User: The target is a bacterial addiction module antidote protein of the HigA family: MKRKIAPVTPGEMLEEEFLKPLGLTMHRLAEDVEVSPQRMRDIIAGKSPITEDEDLKLCRYFGLSVGWWFRGQDSYDAKNPYKSIV
The starting binder is a nanobody: EVQLVESGGGVVQPGGSLRLSCAASGFTLSEHVMYWYRQAAGIERELIASINPDGSEYYVKSVKGRFTISRDNSENTMYLQMNSLRAEDTGLYYCAKLGGPPSWPSDRPFPATAYWGQGTLVTVSS

A model of the two together, with the target as the first chain:
């Protein structure tokens, strides 16, 4: 029996596929998109969902279609069978 | 092989203008989000502008209204027109792209790549 690997969260995607390859610090991103450093840390850690305003800011910043981060959250929820029981 | 080569940097007086070029090879520039970054001594690297495949542009506050990103798809080249230059615009200017467009769903390990040019130096001095 093969254990499923936990799905990639939007915060993990932001850090691993955008910040790291572009050499962009979390602090610089927070400043540029006008989100507090603590809120940006919480987003990256996956502590709470990205808000609609934050999705828009991040999409404009990285050149993504609006709602891109919400589609990532939906992908995460669909692959995580233990999350939706609440 | 993906390569990015910046040119057009130089020494200019405050209030002056420069046009930077980013010549791309090994991929079609207009199919990717392309970025301009800069780095001044003692300051972390900062994004300044980007252009999407559909042609939409993004600028950070510090350059909006003074800098214009553009591209010439027939030359596979991106440009940065810099007007009203200030001393604080001094730095090394890079173009960049992500190695592959991130997509959902994502799986580990991450492709985690980006391509950078060598940079072109812009010096704004009186």
């Amino acid at each position: 029996m093969k254990r499923k690997i936990a799905p990639v969260t939007p915060g993990e995607m932001l850090e691993e596929e955008f910040l790291k390859p572009l050499g962009l610090t979390m602090h610089r991103l927070a400043e540029d998109v006008e989100v507090s450093p603590q809120r940006m840390r919480d987003i990256i850690a996956g502590k709470s969902p990205i808000t609609e305003d934050e999705d828009l800011k991040l999409c404009r910043y990285f050149g993504l279609s609006v709602g891109w981060w919400f589609r990532g959250q939906d992908s995460y929820d669909a692959k995580n069978p233990y999350k939706s029981i609440v | 092989e993906v390569q990015l080569v910046e040119s057009g940097g130089g020494v200019v007086q405050p209030g002056g203008s420069l046009r930077l070029s980013c010549a791309a090879s090994g991929f079609t520039l207009s199919e990717h989000v392309m970025y301009w970054y800069r780095q001044a001594a003692g300051i972390e690297r900062e994004l300044i502008a980007s252009i999407n495949p559909d042609g939409s542009e993004y600028y950070v506050k510090s350059v909006k209204g003074r800098f214009t990103i553009s591209r010439d798809n027939s030359e596979n080249t991106m440009y940065l027109q810099m007007n009203s230059l200030r001393a604080e615009d001094t730095g090394l200017y890079y173009c960049a792209k992500l190695g592959g467009p991130p997509s959902w769903p994502s799986d580990r390990p991450f492709p985690a790549t980006a391509y950078w040019g060598q940079g072109t130096l812009v010096t704004v001095s009186s």
Where do they meet?

Reply: The site is mostly helical, with hydrophobic patches around target Phe18, Leu22 and Tyr61 and around target Pro10, Met13 and Trp68. All structures and binding outcomes here are computed, and none is backed by experiment. Numbering is sequential along each chain rather than by an antibody scheme.

User: What happens with Tyr35Arg, Pro102Thr and Ser103Gln in the nanobody?

Reply: In CDR1, Tyr35 rests on target Leu22 and hydrogen-bonds to the target's Phe62 backbone. In CDR3, Pro102 meets target Glu17, Phe18 and Trp68, while Ser103 grazes target Met13 and Trp68. Predicted affinity is far lower, and no reliable pose emerges. Polar replacements may suit these hydrophobic contacts badly, though no single mutation can be blamed.

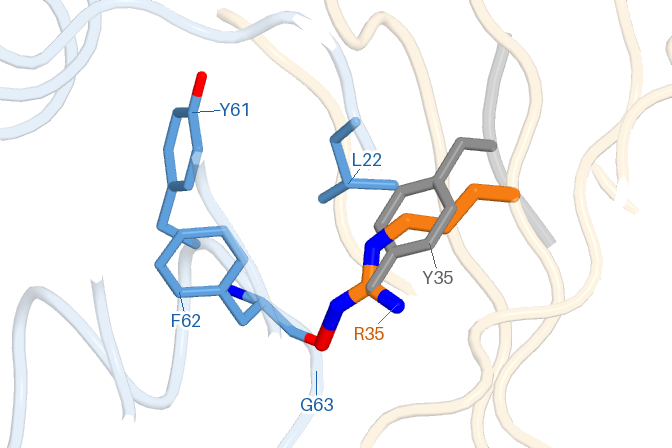
Tyr35Arg near target Leu22 and Phe62, with the old side chain gray, the new one orange and target residues blue. These views use one predicted model apiece and draw its polar contacts as dashes; the description keeps to bonds found in a majority of the models.

User: What about Ser106Arg?

Reply: Ser106, in CDR3, lies against target Val8 and Met13. Predicted affinity is essentially unchanged. Arginine keeps both contacts and adds a salt bridge to target Glu17, but binder Arg108 trades target Ala6, Val8 and Glu12 for Glu17, so gains and losses may cancel.

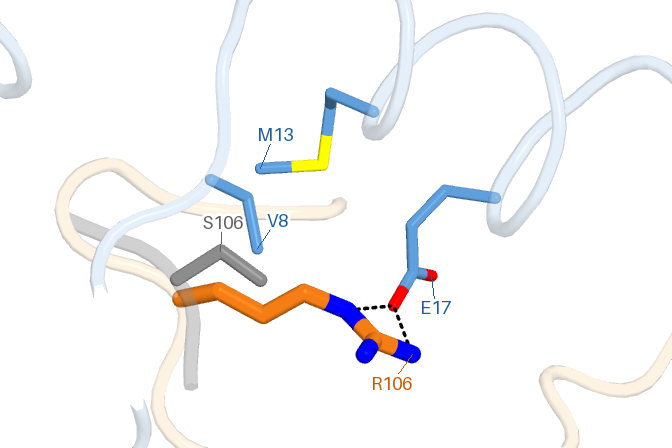
Ser106Arg with target Val8, Met13 and Glu17.

User: And Tyr35Thr alone?

Reply: This removes the ring on target Leu22 and the hydroxyl reaching the target's Phe62 backbone. The candidate is a much poorer predicted binder, with no dependable pose. Threonine also has a hydroxyl, but is probably too short for either job.

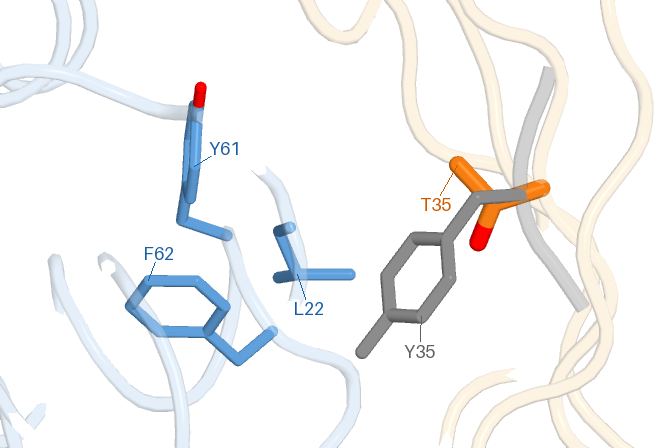
Tyr35Thr with target Leu22, Tyr61 and Phe62.

User: How does Ser106Val fare?

Reply: It replaces the serine beside target Val8 and Met13, and performs about equally in silico. Valine touches the same pair, so extra hydrophobicity seems to offer little here.

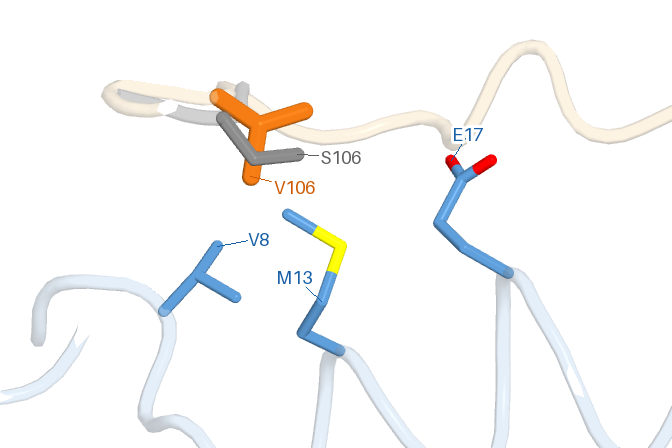
Ser106Val beside target Val8, Met13 and Glu17.

User: What do Ser103Arg and Trp104Tyr do together?

Reply: Ser103 only brushes target Met13 and Trp68, but its CDR3 neighbor Trp104 nestles among target Pro10, Met13, Trp68, Arg71 and Gly72, hydrogen-bonding to the Trp68 backbone. Predicted affinity decreases, and the pose becomes uncertain. Losing the broad indole ring is a plausible cause, although the arginine could contribute.

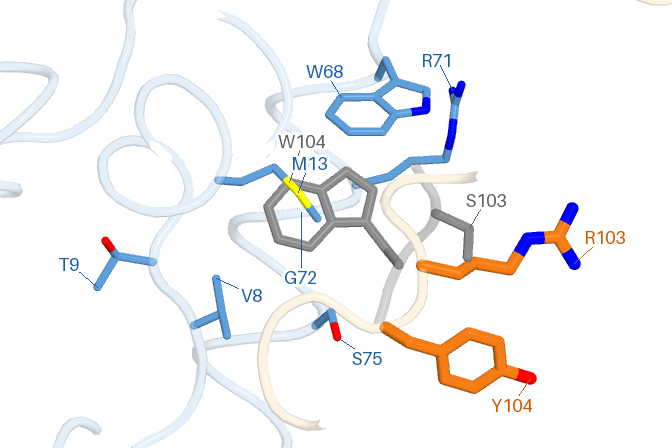
Trp104Tyr and Ser103Arg laid onto the parent's pose, near target Met13, Trp68 and Gly72.

User: What about Ser106Trp?

Reply: The small residue against target Val8 and Met13 becomes the largest available. This candidate underperforms in silico and cannot be placed reliably. Since valine and flexible arginine are tolerated, rigid bulk may be the difficulty.

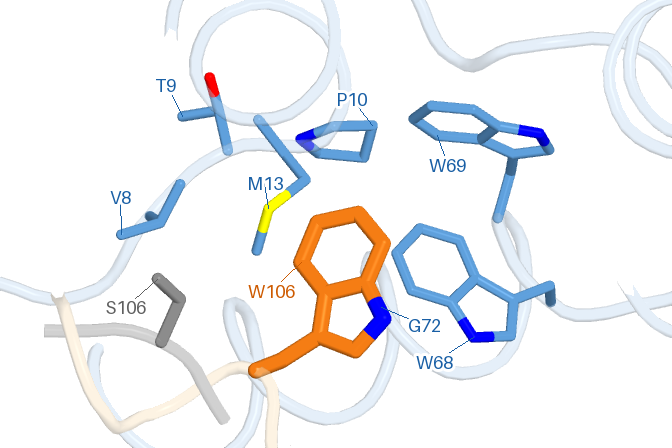
Ser106Trp with target Val8, Met13 and Trp68.

User: And Pro102His with Phe110Thr?

Reply: Pro102 contacts target Glu17, Phe18 and Trp68, and Phe110, also in CDR3, covers target Val8, Glu12, Glu16 and Glu17. The candidate is predicted to bind far more weakly. No trustworthy pose results; lost loop rigidity, lost aromatic surface or both could be responsible.

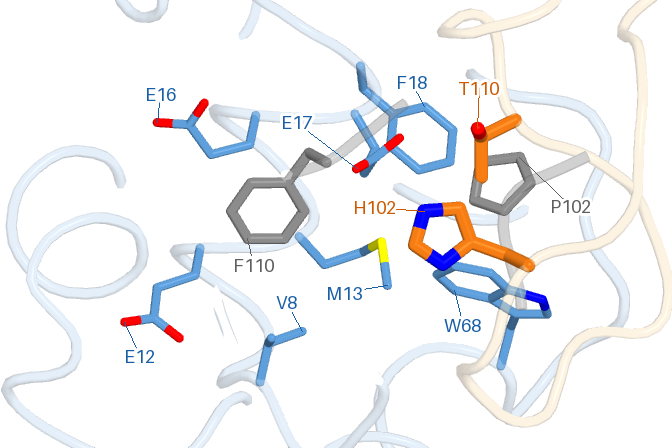
Pro102His and Phe110Thr with target Val8, Glu17, Phe18 and Trp68.

User: How about Tyr58His with Phe110Ile?

Reply: Tyr58, in CDR2, leans on target Arg60 and Tyr61, while Phe110 lies over target Val8 and the nearby glutamates. Predicted affinity is lower, and the binding geometry is unresolved. Both replacements are smaller and may cover the target less well, but their effects cannot be separated.

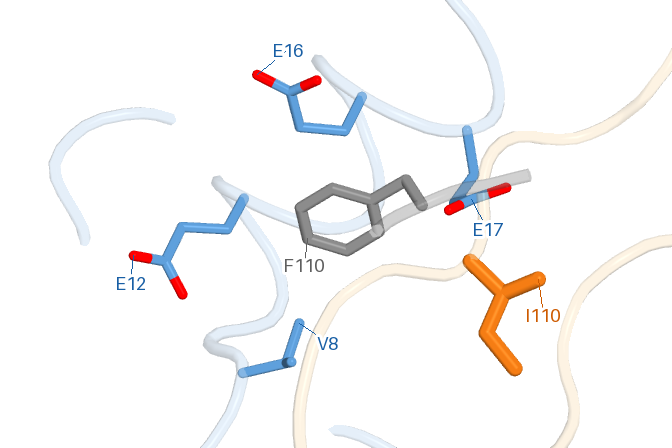
Phe110Ile with target Val8, Glu12, Glu16 and Glu17.

User: What comes of Asp54Glu and Pro101Glu?

Reply: Neither Asp54 in CDR2 nor Pro101 in CDR3 touches the target consistently. Predicted affinity increases, and this candidate replaces the starting design as the parent sequence. The glutamates make no lasting contact either, but binder Asn52 gains a hydrogen bond to the target's Gly63 backbone, and binder Trp104 reaches target Val8. The effect may be indirect, through loop shape.

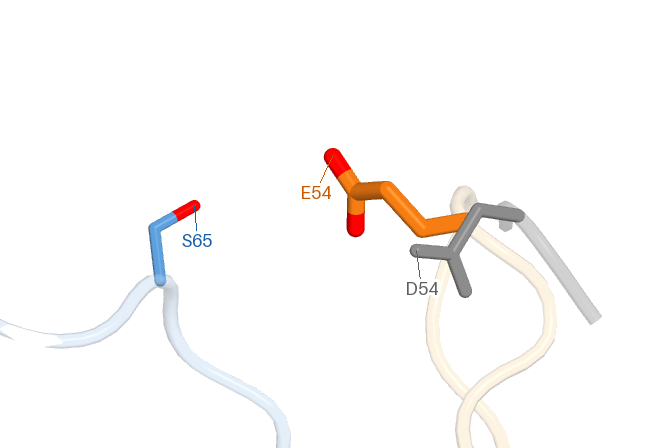
Asp54Glu with target Ser65.

User: On that parent, what does Ser106Gly do?

Reply: It removes the side chain next to target Val8 and Met13. Predicted affinity holds about level, and the parent sequence stays. Glycine only skims those residues, suggesting that serine's contacts contribute little.

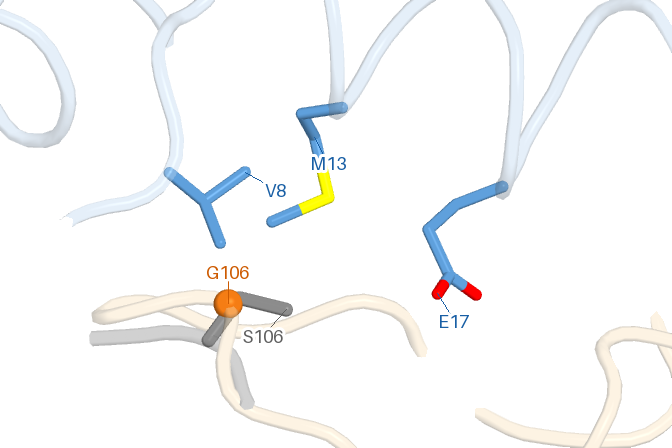
Ser106Gly near target Val8, Met13 and Glu17.

User: And Pro102Ile?

Reply: The proline sits against target Glu17, Phe18 and Trp68. The candidate is a poorer predicted binder. Isoleucine keeps the aromatic partners but loses Glu17, while binder Leu98 leaves target Pro21 and binder Arg108 loses its salt bridge to target Glu12. Proline probably shapes CDR3 in a way that hydrophobicity alone cannot.

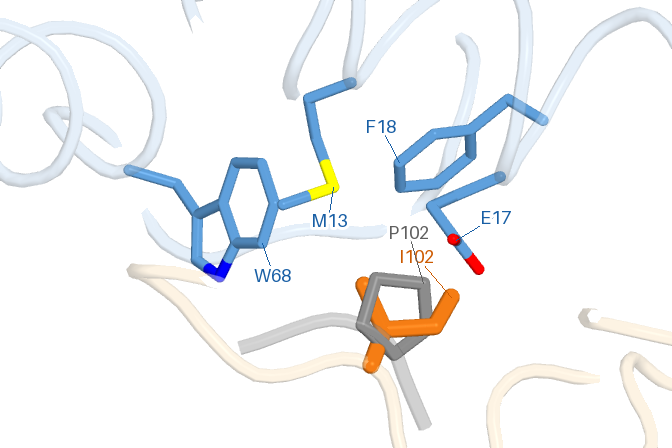
Pro102Ile with target Glu17, Phe18 and Trp68.

User: What about Tyr58Phe, Phe110Tyr and Ala114Thr?

Reply: Tyr58 meets target Arg60 and Tyr61, Phe110 meets target Val8, Glu16 and Glu17, and Ala114, in CDR3, touches target Pro21. The candidate outperforms in silico and becomes the parent sequence. Phe58 keeps both partners without a hydroxyl, Tyr110 merely grazes target Met1 and Glu16, and Thr114 hydrogen-bonds to the target's Pro21 backbone. Binder Leu47 also gains target Leu24. The new hydrogen bond may help, but the credit belongs to the combination.

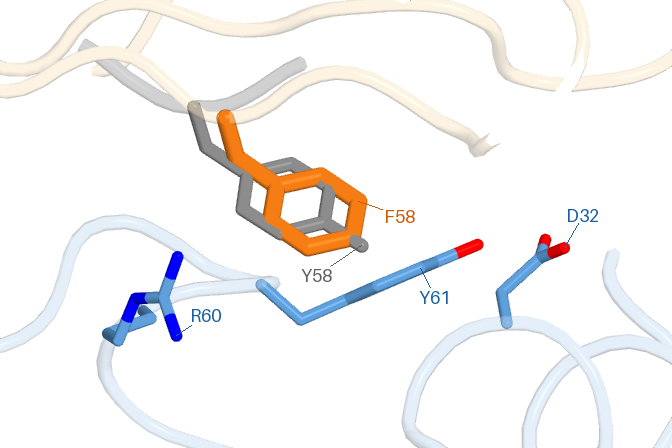
Tyr58Phe with target Asp32, Arg60 and Tyr61.

User: What does Trp104Tyr do by itself?

Reply: In this parent, Trp104 contacts target Thr9, Pro10, Met13, Trp68, Trp69 and Gly72, and bonds to the Trp68 backbone. Predicted affinity decreases. Tyrosine retains much of the packing, but loses target Trp69 and hydrogen-bonds to the backbone of target Val8 and Thr9 instead. Those bonds apparently do not make up for the indole's fit.

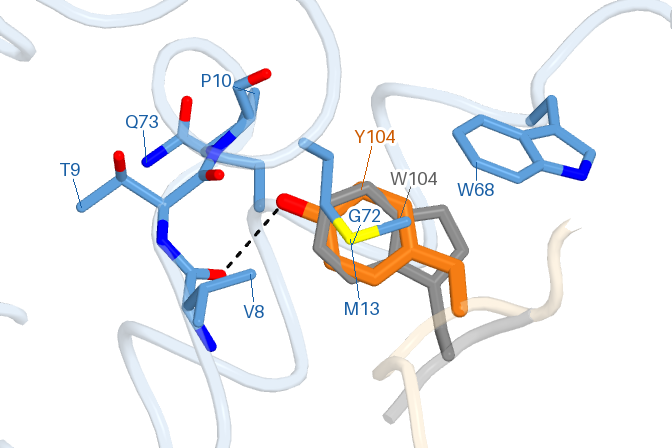
Trp104Tyr with target Val8, Thr9, Met13 and Trp68.

User: And Phe58Leu with Leu98Ile?

Reply: Phe58 rests on target Arg60 and Tyr61, and Leu98, in CDR3, on target Phe18, Pro21 and Leu22. This candidate is predicted to bind more weakly. Leu58 loses target Arg60, and Ile98 exchanges target Pro21 for Phe62. The pose shifts, moving binder Tyr35's hydrogen bond to target Tyr61 and breaking binder Glu46's salt bridge with target Arg28. Shape seems to matter even among hydrophobic side chains.

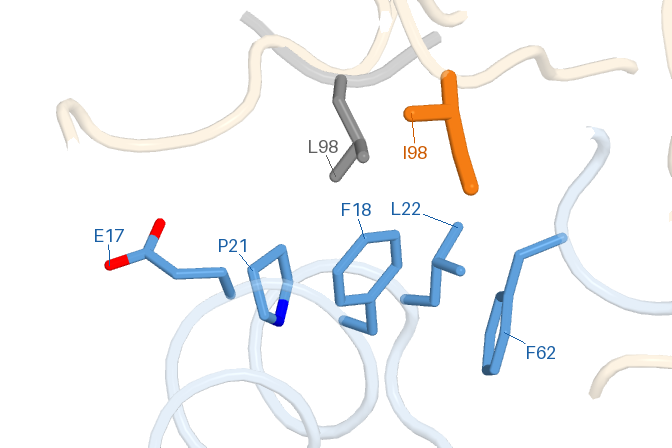
Leu98Ile with target Phe18, Pro21, Leu22 and Phe62.

User: How does Thr114Leu fare?

Reply: Thr114 hydrogen-bonds to the target's Pro21 backbone. With leucine, predicted affinity is much lower. The new side chain cannot make that bond and settles on target Leu22, while binder Tyr35 loses that same leucine and binder Leu98 loses target Phe18. The larger residue probably disrupts its neighbors' packing as well.

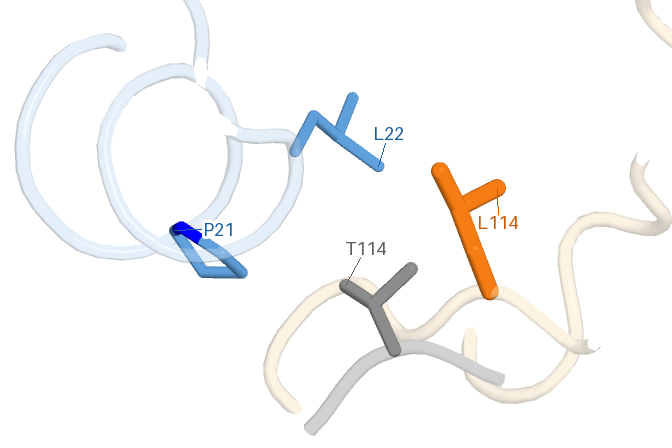
Thr114Leu with target Pro21 and Leu22.

User: What about Trp104Phe with Tyr110Phe?

Reply: Trp104 fills the patch around target Met13 and bonds to the target's Trp68 backbone, whereas Tyr110 hardly reaches target Met1 and Glu16. The pair underperforms in silico. Phe104 keeps most contacts but loses target Trp69 and the hydrogen bond, and Phe110 has no persistent partner. Position 104 is the likelier cause, since phenylalanine's ring has no donor, though it is not isolated here.

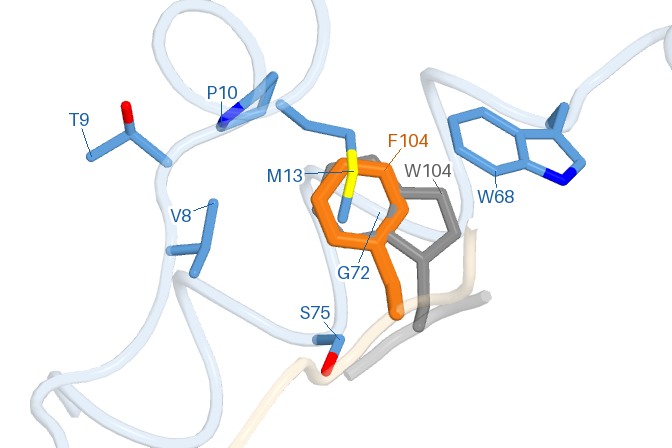
Trp104Phe with target Pro10, Met13, Trp68 and Gly72.

User: And Ser50Asn?

Reply: Ser50, in CDR2, makes only glancing contact with target Arg60 and Tyr61. The candidate is predicted to bind more tightly and is carried forward as the parent sequence. Asparagine hydrogen-bonds to the backbone of both residues, and binder Tyr35 gains packing against target Phe62. The longer amide likely spans a gap that serine cannot.

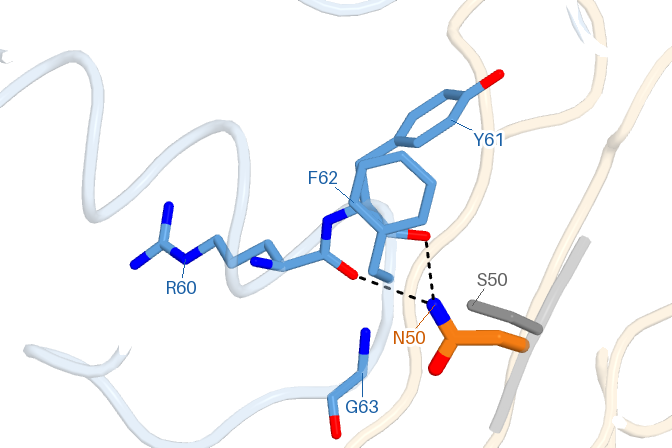
Ser50Asn with target Arg60, Tyr61 and Phe62.

User: What happens with Trp104Val?

Reply: Trp104 now lies against target Pro10, Met13, Trp68 and Gly72, with its backbone bond intact. The result is a poorer predicted binder. Valine makes no stable contact, presumably being too short, and binder Pro105 takes up target Trp68 and Gly72, which seems only partial compensation.

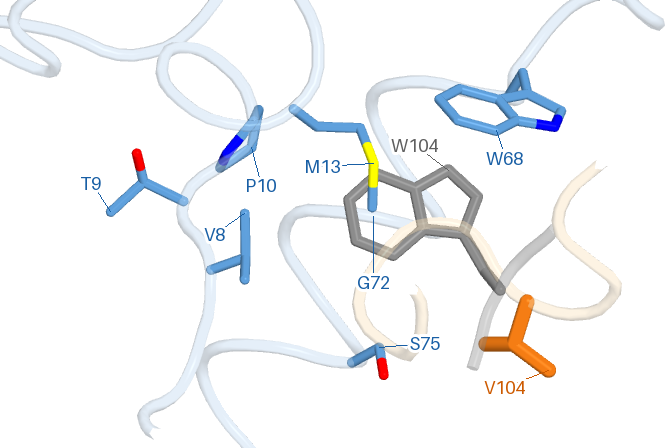
Trp104Val with target Pro10, Met13, Trp68 and Gly72.

User: And Tyr35Phe, Asn50Ser and Arg108Asp?

Reply: Tyr35 contacts target Leu22 and Phe62 and bonds to the latter's backbone, Asn50 bonds to the backbone of target Arg60 and Tyr61, and Arg108, in CDR3, brushes target Val8 and Glu17. Predicted affinity decreases sharply. Phe35 keeps only target Leu22, Ser50 just grazes target Tyr61, and Asp108 brings a like charge near target Glu17. Binder Asn52 also loses its bond to target Gly63. Dismantling this row of hydrogen bonds is the likely cause, though each mutation's share is unknown.

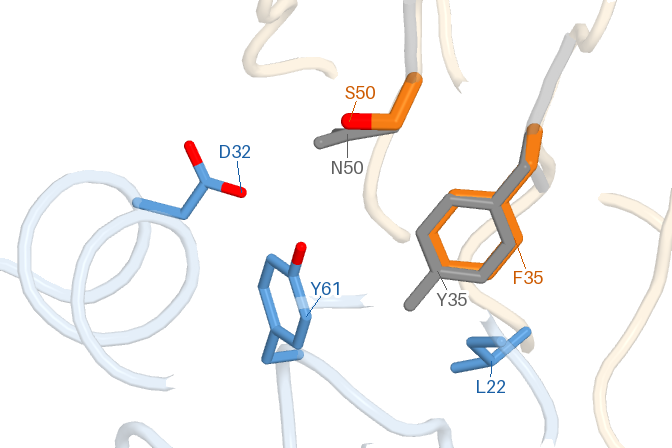
Tyr35Phe and Asn50Ser with target Leu22, Asp32 and Tyr61, the parent laid onto the new pose.

User: Which candidate is best overall?

Reply: The one combining Ser50Asn, Asp54Glu, Tyr58Phe, Pro101Glu, Phe110Tyr and Ala114Thr. Its predicted affinity is far higher than the starting design's, and its interface is modelled with confidence. Its sequence is: EVQLVESGGGVVQPGGSLRLSCAASGFTLSEHVMYWYRQAAGIERELIANINPEGSEFYVKSVKGRFTISRDNSENTMYLQMNSLRAEDTGLYYCAKLGGEPSWPSDRPYPATTYWGQGTLVTVSS

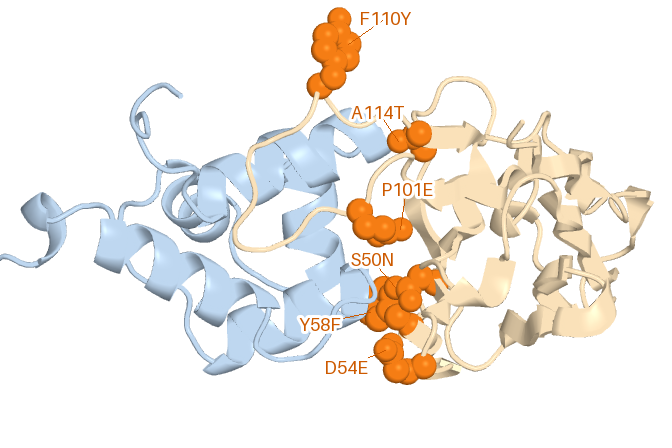
The whole final complex, with the target pale blue, the binder pale orange and side chains that differ from the start as orange spheres.

User: What does this target want from a binder?

Reply: The predictions favor hydrogen bonds to exposed target backbone, surrounded by well-fitted hydrophobic packing. Binder Tyr35, Asn50 and Asn52 supply polar groups long enough to reach the target's backbone from Arg60 to Gly63, and a small hydroxyl-bearing residue, Thr114, reaches that of target Pro21. Binder Trp104 offers both a broad ring and a donor at target Trp68. Around these, the models favor binder Pro102 and Leu98 against target Phe18, and an aromatic ring at binder position 58 against target Arg60 and Tyr61.

Binder position 106 is permissive short of tryptophan, and the glutamates at 54 and 101 appear to help indirectly, judged only as a pair. The predictions argue against shortening Tyr35, shrinking Trp104, replacing Pro102, or putting a bulky hydrophobic residue at binder position 114.